Minibinder mutations against a DUF99 family protein

The target was a DUF99 family protein from Candidatus Bathyarchaeota archaeon.

Target sequence: MKQVHISQVKPEFRSIGVTAHRINEKLLIVGVVYRGKDIIDGVVSQVTSVGLGDGIADMLCESKHHGQVRIIILDEAMLPEPVSVENLWEETEKPVLLFSKSMEVDPKYLFEYKERVVRAAGIDEDSARRVLDRIYCESGIEAIRMSDIILRNIVRLHNV

Starting binder: SIEKMVKYYDENMKLVKKDMKDYSPIHQKTLKDALADIVTISFKVVDGIDDKDVKKFKKLINK

Predicted structure:
Amino acid sequence: MKQVHISQVKPEFRSIGVTAHRINEKLLIVGVVYRGKDIIDGVVSQVTSVGLGDGIADMLCESKHHGQVRIIILDEAMLPEPVSVENLWEETEKPVLLFSKSMEVDPKYLFEYKERVVRAAGIDEDSARRVLDRIYCESGIEAIRMSDIILRNIVRLHNV
Amino acid sequence: SIEKMVKYYDENMKLVKKDMKDYSPIHQKTLKDALADIVTISFKVVDGIDDKDVKKFKKLINK
Repeated sequence: MKQVHISQVKPEFRSIGVTAHRINEKLLIVGVVYRGKDIIDGVVSQVTSVGLGDGIADMLCESKHHGQVRIIILDEAMLPEPVSVENLWEETEKPVLLFSKSMEVDPKYLFEYKERVVRAAGIDEDSARRVLDRIYCESGIEAIRMSDIILRNIVRLHNV
Repeated sequence: SIEKMVKYYDENMKLVKKDMKDYSPIHQKTLKDALADIVTISFKVVDGIDDKDVKKFKKLINK
């Protein structure tokens, strides 16, 4: 598959921020689609017993948003298990950015952004930085933050 | 019990509204609608909840 190269990030650029939590040996996955940094286009979810990467791919590819979404944004702190960014890129045909906790990874797909380590698949570093410059707010990535708000509230309901 | 879960959903929604107070009204409505739908889907993580219980829950939170 060919890497995505983005010279300019348009105002309608859509990203999906994905979080997940394990409940009763199943994965609840939530994705929020943002246009730029401030407009929610949609919210998607999936309950799955397969692995997290396959579950995310199923959720996005089965949604009405797959064609419009340009990039998948993940944060290791908001995921219950590791995800291969390369496999997710191959399954969804969308580039993937993963904010990582670890600095001890293969440097081939790594760069630093705002003192955070980012793994990338399907997109070159300069293009990834241009995307992040558009969508990264003072509070971080809104799509991920909003996905986490939804997910935590559902998890709270099930843990009472 | 479904009634207990409705109570917790209503209490939880008050916290969500507080967290979202600085978002636009359209944003808040989109998120609230999505939350209701996803809570319904999330019952799939629990064995022993049937379609009648899910329908009852949906009816009660939309009163």

All structures and outcomes below were predicted computationally, and none was checked by experiment.

The first variant carried F43K, and predicted binding deteriorated relative to the starting design. F43, on the binder's second helix, had packed against H158 of the target. With lysine there, the complex could not be modelled reliably. A flat aromatic ring probably suited the histidine better than a flexible, charged chain. The starting design remained the incumbent, the best design so far.

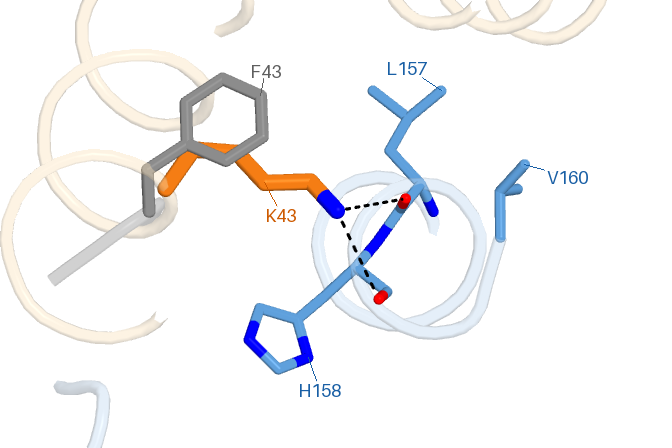
F43K near target L157, H158 and V160, with the old side chain in gray, the new one in orange and target residues in blue. The close-ups each come from a single predicted structure, whose polar contacts are dashed; the description keeps to bonds found in a majority of the models.

The binder bearing M5D was predicted to underperform the incumbent by a wide margin. M5, in the first helix, had rested on target L157, and the variant had no trustworthy placement on the target. Aspartate is short and costly to pull out of water, which may have made it a poor neighbor for a leucine.

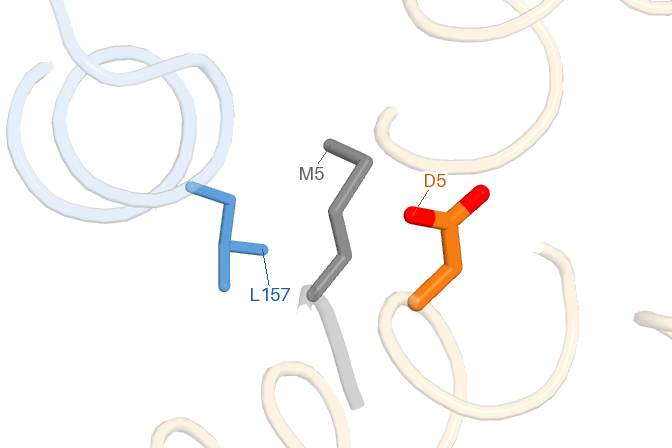
M5D beside target L157.

V45L appeared to have little effect on predicted binding. V45, in the second helix, had touched target I23, V47 and H158, with a backbone hydrogen bond to N24. Leucine kept that bond and the I23 and V47 contacts, while trading H158 for K26 and L28. Elsewhere, binder L31 reached target I40, but N12 lost a hydrogen bond to target N153 and S42 left target L28. The site seemed to have room for either aliphatic residue, and the incumbent kept its valine.

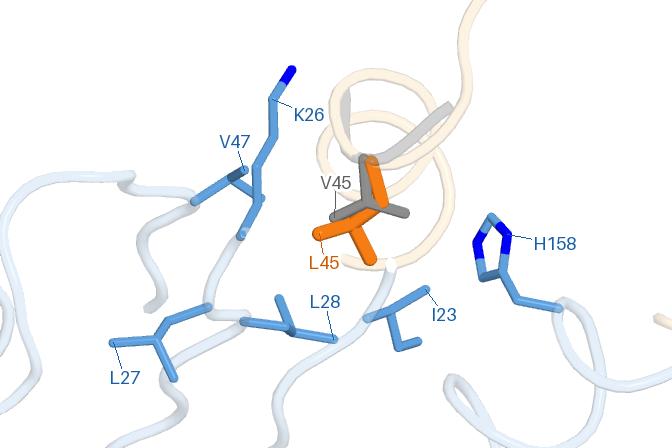
V45L with target I23, K26, L27, L28, V47 and H158.

With L35R, the modelled interaction was likely weaker than the incumbent's. L35 had extended from the second helix to I150 and I154, two hydrophobic residues on one face of a target helix. The arginine variant's binding mode was uncertain, but a long, charged side chain would plausibly be hard to accommodate against them.

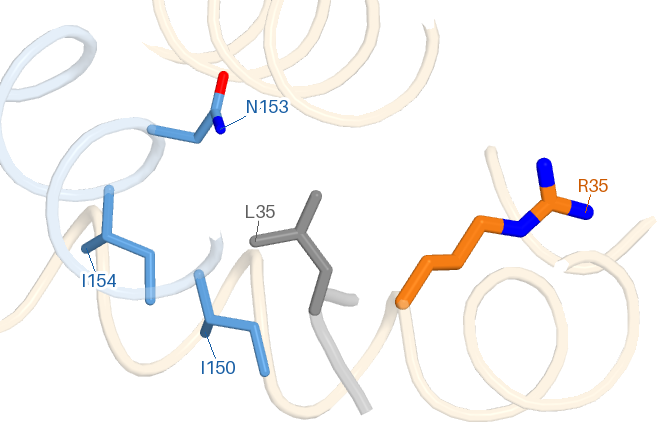
L35R laid onto the earlier design's pose, near target I150, N153 and I154.

The next variant introduced V39I, and its predicted affinity fell. V39, one turn beyond L35, had packed against target I154 and L157. Isoleucine preserves the hydrophobic character and adds just one carbon, yet no dependable complex emerged. Space may have been tight here, although there was no structure good enough to show a clash.

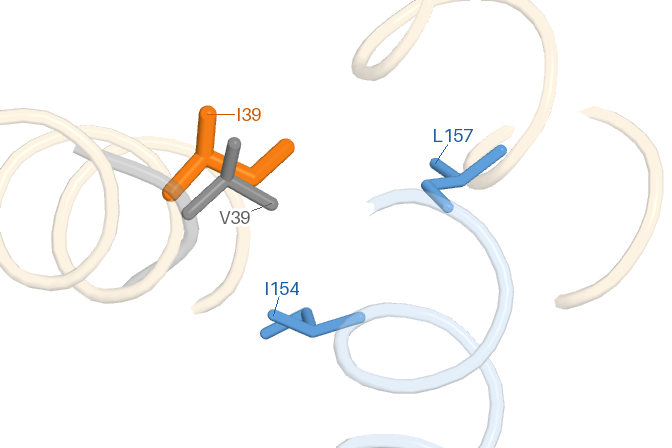
V39I next to target I154 and L157.

V45S severely hindered binding in the prediction. The valine had lain against target I23, V47 and H158, whereas the serine variant could not be placed with confidence. Serine has a backbone equally able to bond to target N24, but little nonpolar surface. Given that leucine had been tolerated, position 45 seemed to need hydrophobic bulk more than one exact shape.

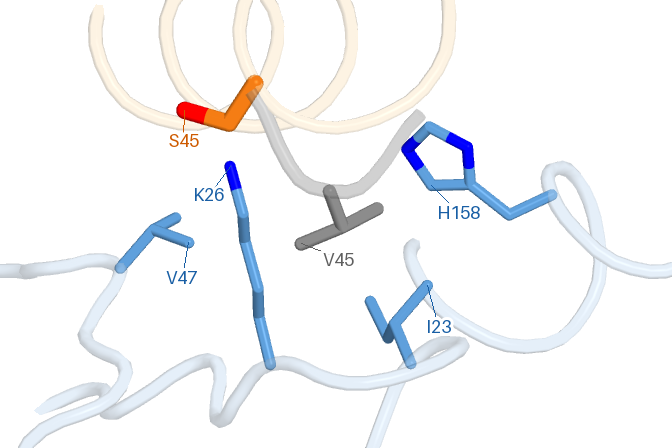
V45S with target I23, K26, V47 and H158.

With T30I, predicted binding improved over the incumbent. T30, early in the second helix, had packed on I40 in a target strand, while the isoleucine only grazed I40 and V43. The first helix gained contacts, with N12, L15 and D19 meeting target L157, R156 and I149 respectively. Meanwhile M5 left target L157, I38 left target V30, and H27 lost its hydrogen bond to the backbone of target D38. Such light local contact did not explain the gain, which may have come from how the helices settled. T30I was carried forward.

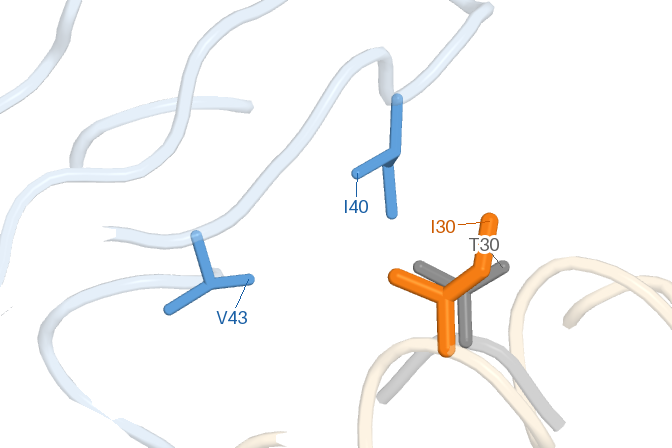
T30I beside target I40 and V43.

The binder bearing I26R underperformed the new incumbent in the model. I26, near the start of the second helix, had made no consistent contact with the target. Arginine formed a hydrogen bond to the backbone of target I40 but also brought its positive charge close to target R35. Binder L35, I38 and S42 gained packing, while the three first-helix contacts that had arrived with T30I disappeared. Those losses and the repulsion may have outweighed the new bond.

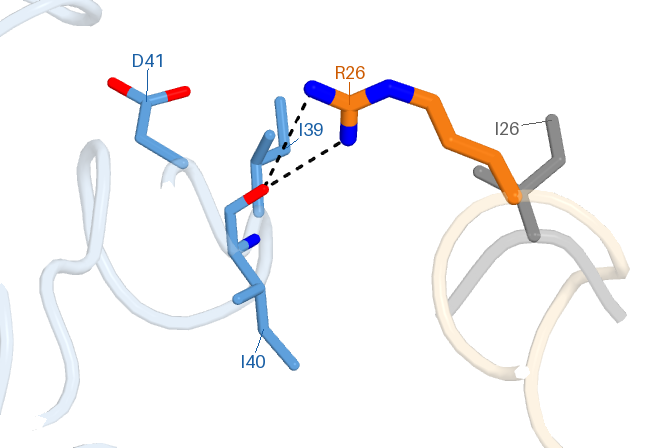
I26R near target I39, I40 and D41.

L31Y appeared to impair predicted binding greatly. In the incumbent, this second-helix leucine bridged target I40 on the strand and M146 and I150 on the helix. No reliable arrangement was found with tyrosine. Its rigid ring and polar hydroxyl probably fitted badly among these nonpolar side chains.

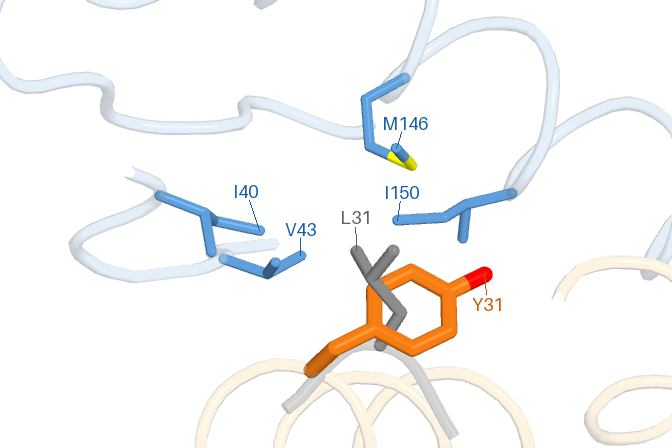
L31Y among target I40, V43, M146 and I150.

For H27F, the computed interaction was likely far weaker than the incumbent's. H27, in the second helix, had packed against target I39 and I40 and hydrogen-bonded to the I40 backbone. Phenylalanine, whose ring cannot donate such a bond, retained only the I39 contact. Binder I38, I41 and S42 picked up interactions, but N12 left target L157, L31 left target I150, and D47 lost a hydrogen bond to target H158. Histidine's polar ring seemed to help position this end of the helix.

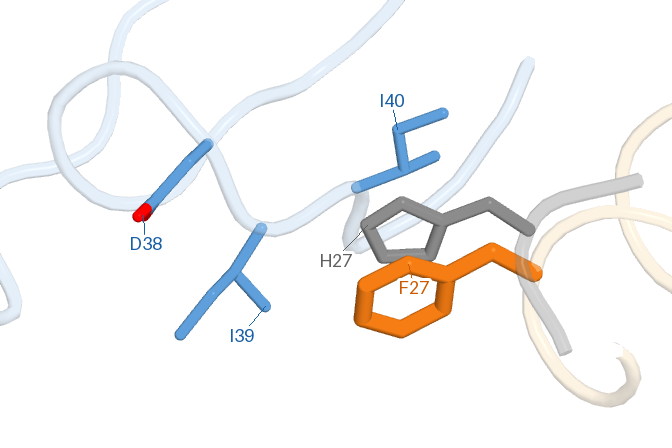
H27F alongside target D38, I39 and I40.

When the binder was modified by I38V, its predicted affinity dropped. Both residues reached from the middle of the second helix to target S45 and I154. With valine, however, binder H27 lost its packing on target I39 and its bond to the I40 backbone. The shorter side chain may have filled the space between strand and helix less well, altering how the binder sat some turns away.

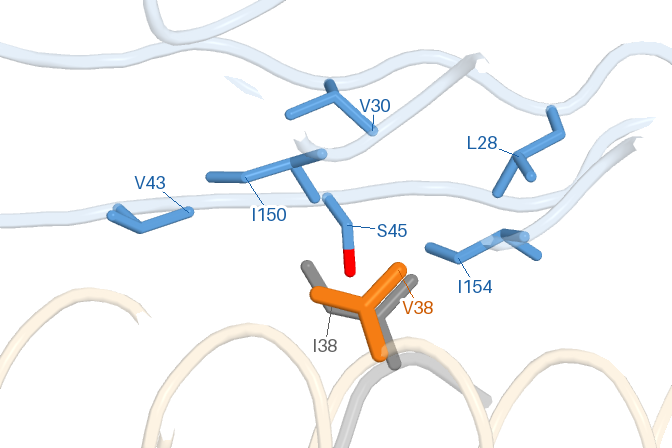
I38V with target L28, V30, V43, S45, I150 and I154.

L15A was about neutral for predicted binding. L15, in the first helix, had leaned on target R156, while alanine merely brushed I149 and N153. The binder also shifted on the target. Its Y8 left V160 to pack on L157 and H158 and bond to the L157 backbone, and its N12 lost the L157 contact and a bond to the N153 backbone. These changes may have offset one another, and the mutation was not kept.

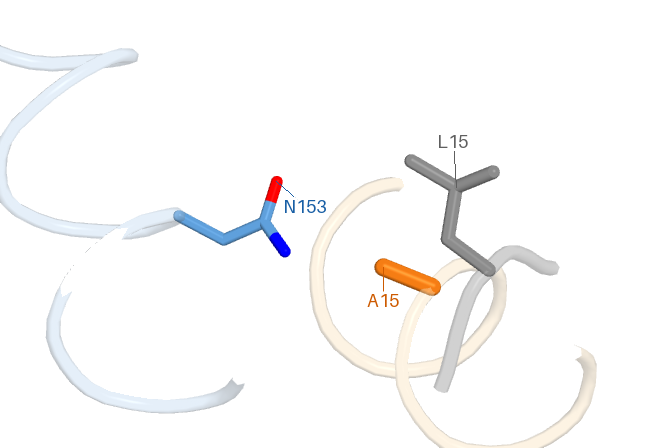
L15A near target N153, with the old binder laid onto the new pose.

With L35E, predicted binding deteriorated sharply. The incumbent's leucine packed on target I154, and the glutamate variant yielded no credible complex. Both a positive and a negative residue had now fared worse at position 35, suggesting that the difficulty lay in putting any charge against this hydrophobic surface.

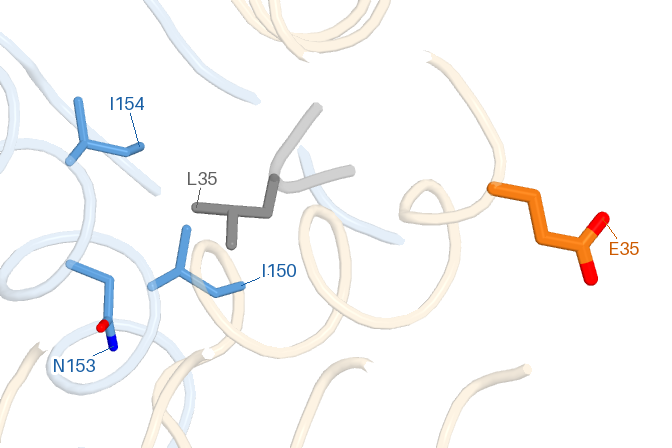
L35E laid onto the earlier design's pose, near target I150, N153 and I154.

The binder bearing N12H was predicted to fall short of the incumbent. From the first helix, N12 had hydrogen-bonded to both the side chain and the backbone of target N153, and packed on N153 and L157. Histidine kept the packing and the side-chain bond and added contact with R156, but lost the backbone bond. Binder L15 and D19 also came away from target R156 and I149. The compact amide probably let the two helices lie together more closely.

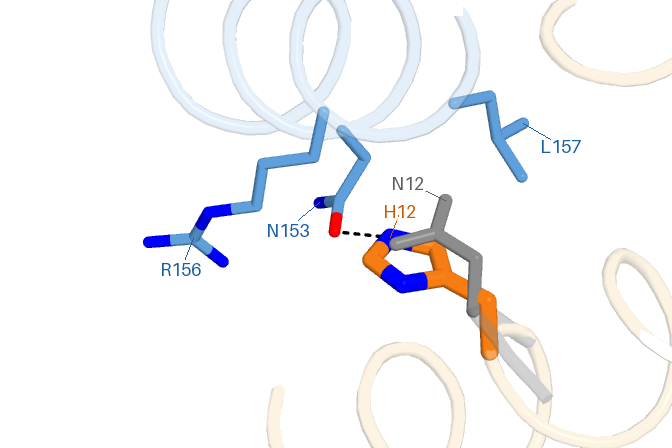
N12H with target N153, R156 and L157.

D19N appeared to improve predicted binding. D19, at the end of the first helix, had packed against target I149. Asparagine kept that contact and added a hydrogen bond from its own backbone to target R145. The binder shifted, with the same Y8 gains and Y8 and N12 losses noted for L15A. Since those had accompanied a neutral result there, the benefit more plausibly came from the new bond or from removing a charge beside I149. The incumbent now carried D19N/T30I.

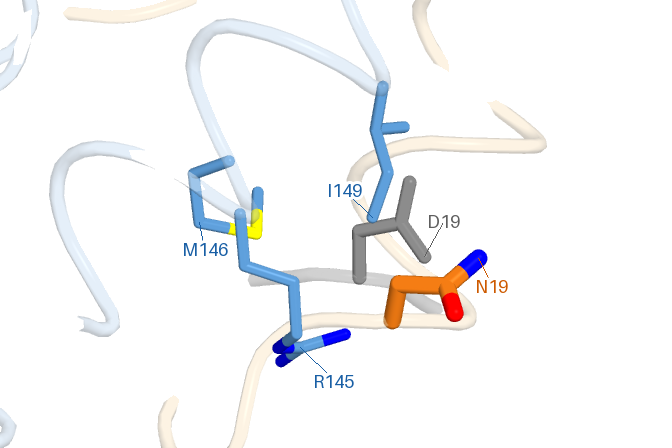
D19N near target R145, M146 and I149, with the old binder laid onto the new pose.

For A34G, the modelled interaction was likely stronger than the incumbent's. A34, in the second helix, had packed on target V43, which glycine scarcely reached. Binder Y8 gained contact with target I154, while V45 lost its backbone bond to target N24. Glycine usually destabilizes a helix, and these contacts offered no clear explanation, though removing the methyl group may have allowed a closer approach to the strand. The incumbent became D19N/T30I/A34G.

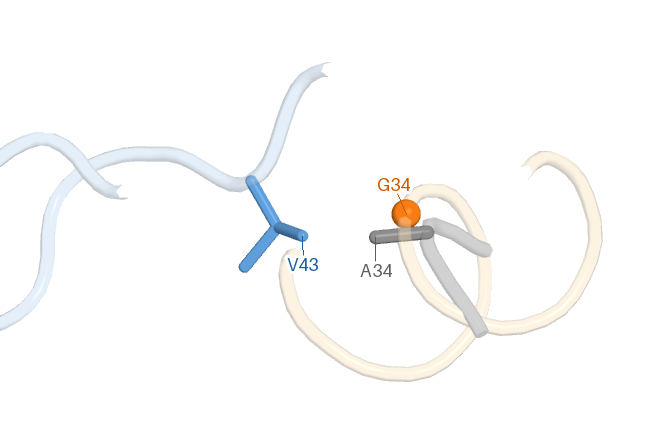
A34G opposite target V43.

The binder was next modified by V46E, and its predicted affinity fell steeply. V46, late in the second helix, had packed against target H158. Glutamate kept that contact and also reached I23, placing a charge by a nonpolar residue. Binder N19 gained a hydrogen bond to target R145, but K21 lost its packing and salt bridge with target E142, and I41 left target L28. The cost of partly burying the carboxylate may have disturbed the wider interface.

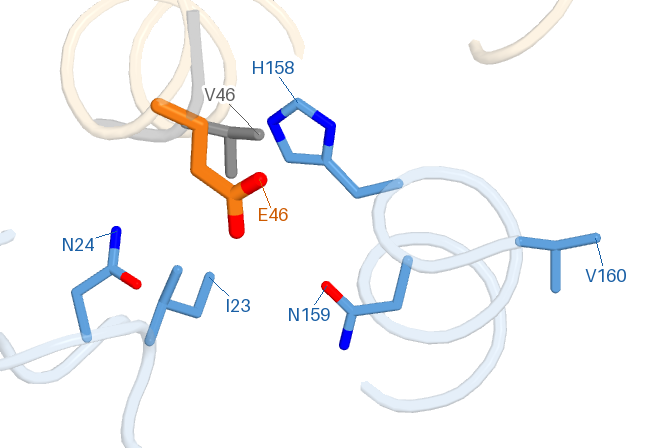
V46E with target I23, N24, H158, N159 and V160.

L15M made little difference to predicted binding. In the shifted arrangement, L15 touched target I149 and N153. Methionine retained only N153, and the salt bridge from binder E11 to target R156 was lost. As with alanine, the result suggested that little depended on the exact side chain at position 15, and the leucine stayed.

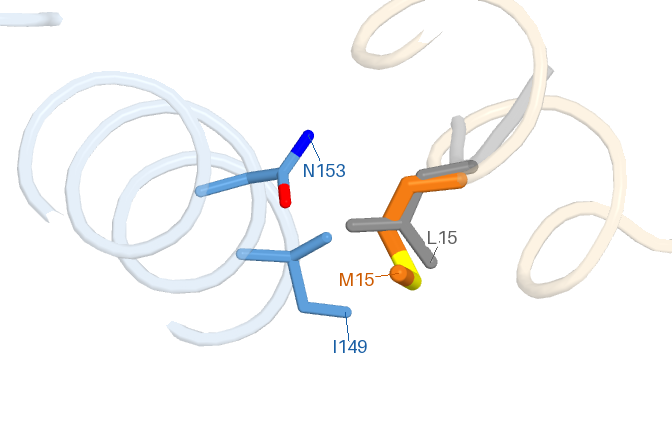
L15M beside target I149 and N153.

The best design overall was D19N/T30I/A34G, which was predicted to bind far better than the starting design and had a confidently modelled interface.

Final binder: SIEKMVKYYDENMKLVKKNMKDYSPIHQKILKDGLADIVTISFKVVDGIDDKDVKKFKKLINK

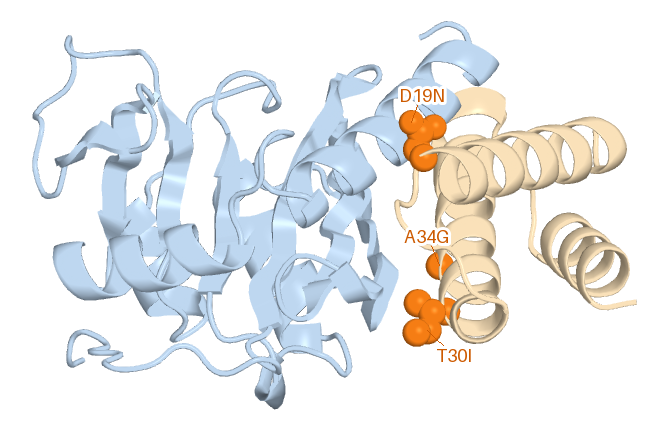
The final complex, with the target in pale blue, the binder in pale orange and side chains that differ from the start as orange spheres.

Overall, the predictions favored a binder that covered the hydrophobic face of the target helix (M146, I149, I150, I154 and L157), nearby H158, and the adjoining strands (I23, L28, V30, I40 and V47). The binder's second helix carried much of this. It did best with leucine at 31 and 35, isoleucine at 30 and 38, glycine at 34, valine at 39 and 46, phenylalanine at 43, and valine or leucine at 45. M5, L31 and V39 were not among the final contacts, but each had been sensitive to mutation in an earlier design.

Around that core, the predictions favored histidine at binder position 27, near target I40, and asparagine at 12 and 19, which in the final model bonded to the backbone of target I150 and to R145 respectively. Position 15 was permissive. The final model also had binder Y8 against target I154, L157 and H158, a hydrogen bond from S42 to target H158, and salt bridges from E11 and K21 to target R156 and E142, though none of those binder residues was mutated. The changes to avoid were charged residues at binder positions 5, 35, 43 and 46, serine at 45, arginine at 26 near target R35, larger side chains at 12, 27, 31 and 39, and a shorter one at 38.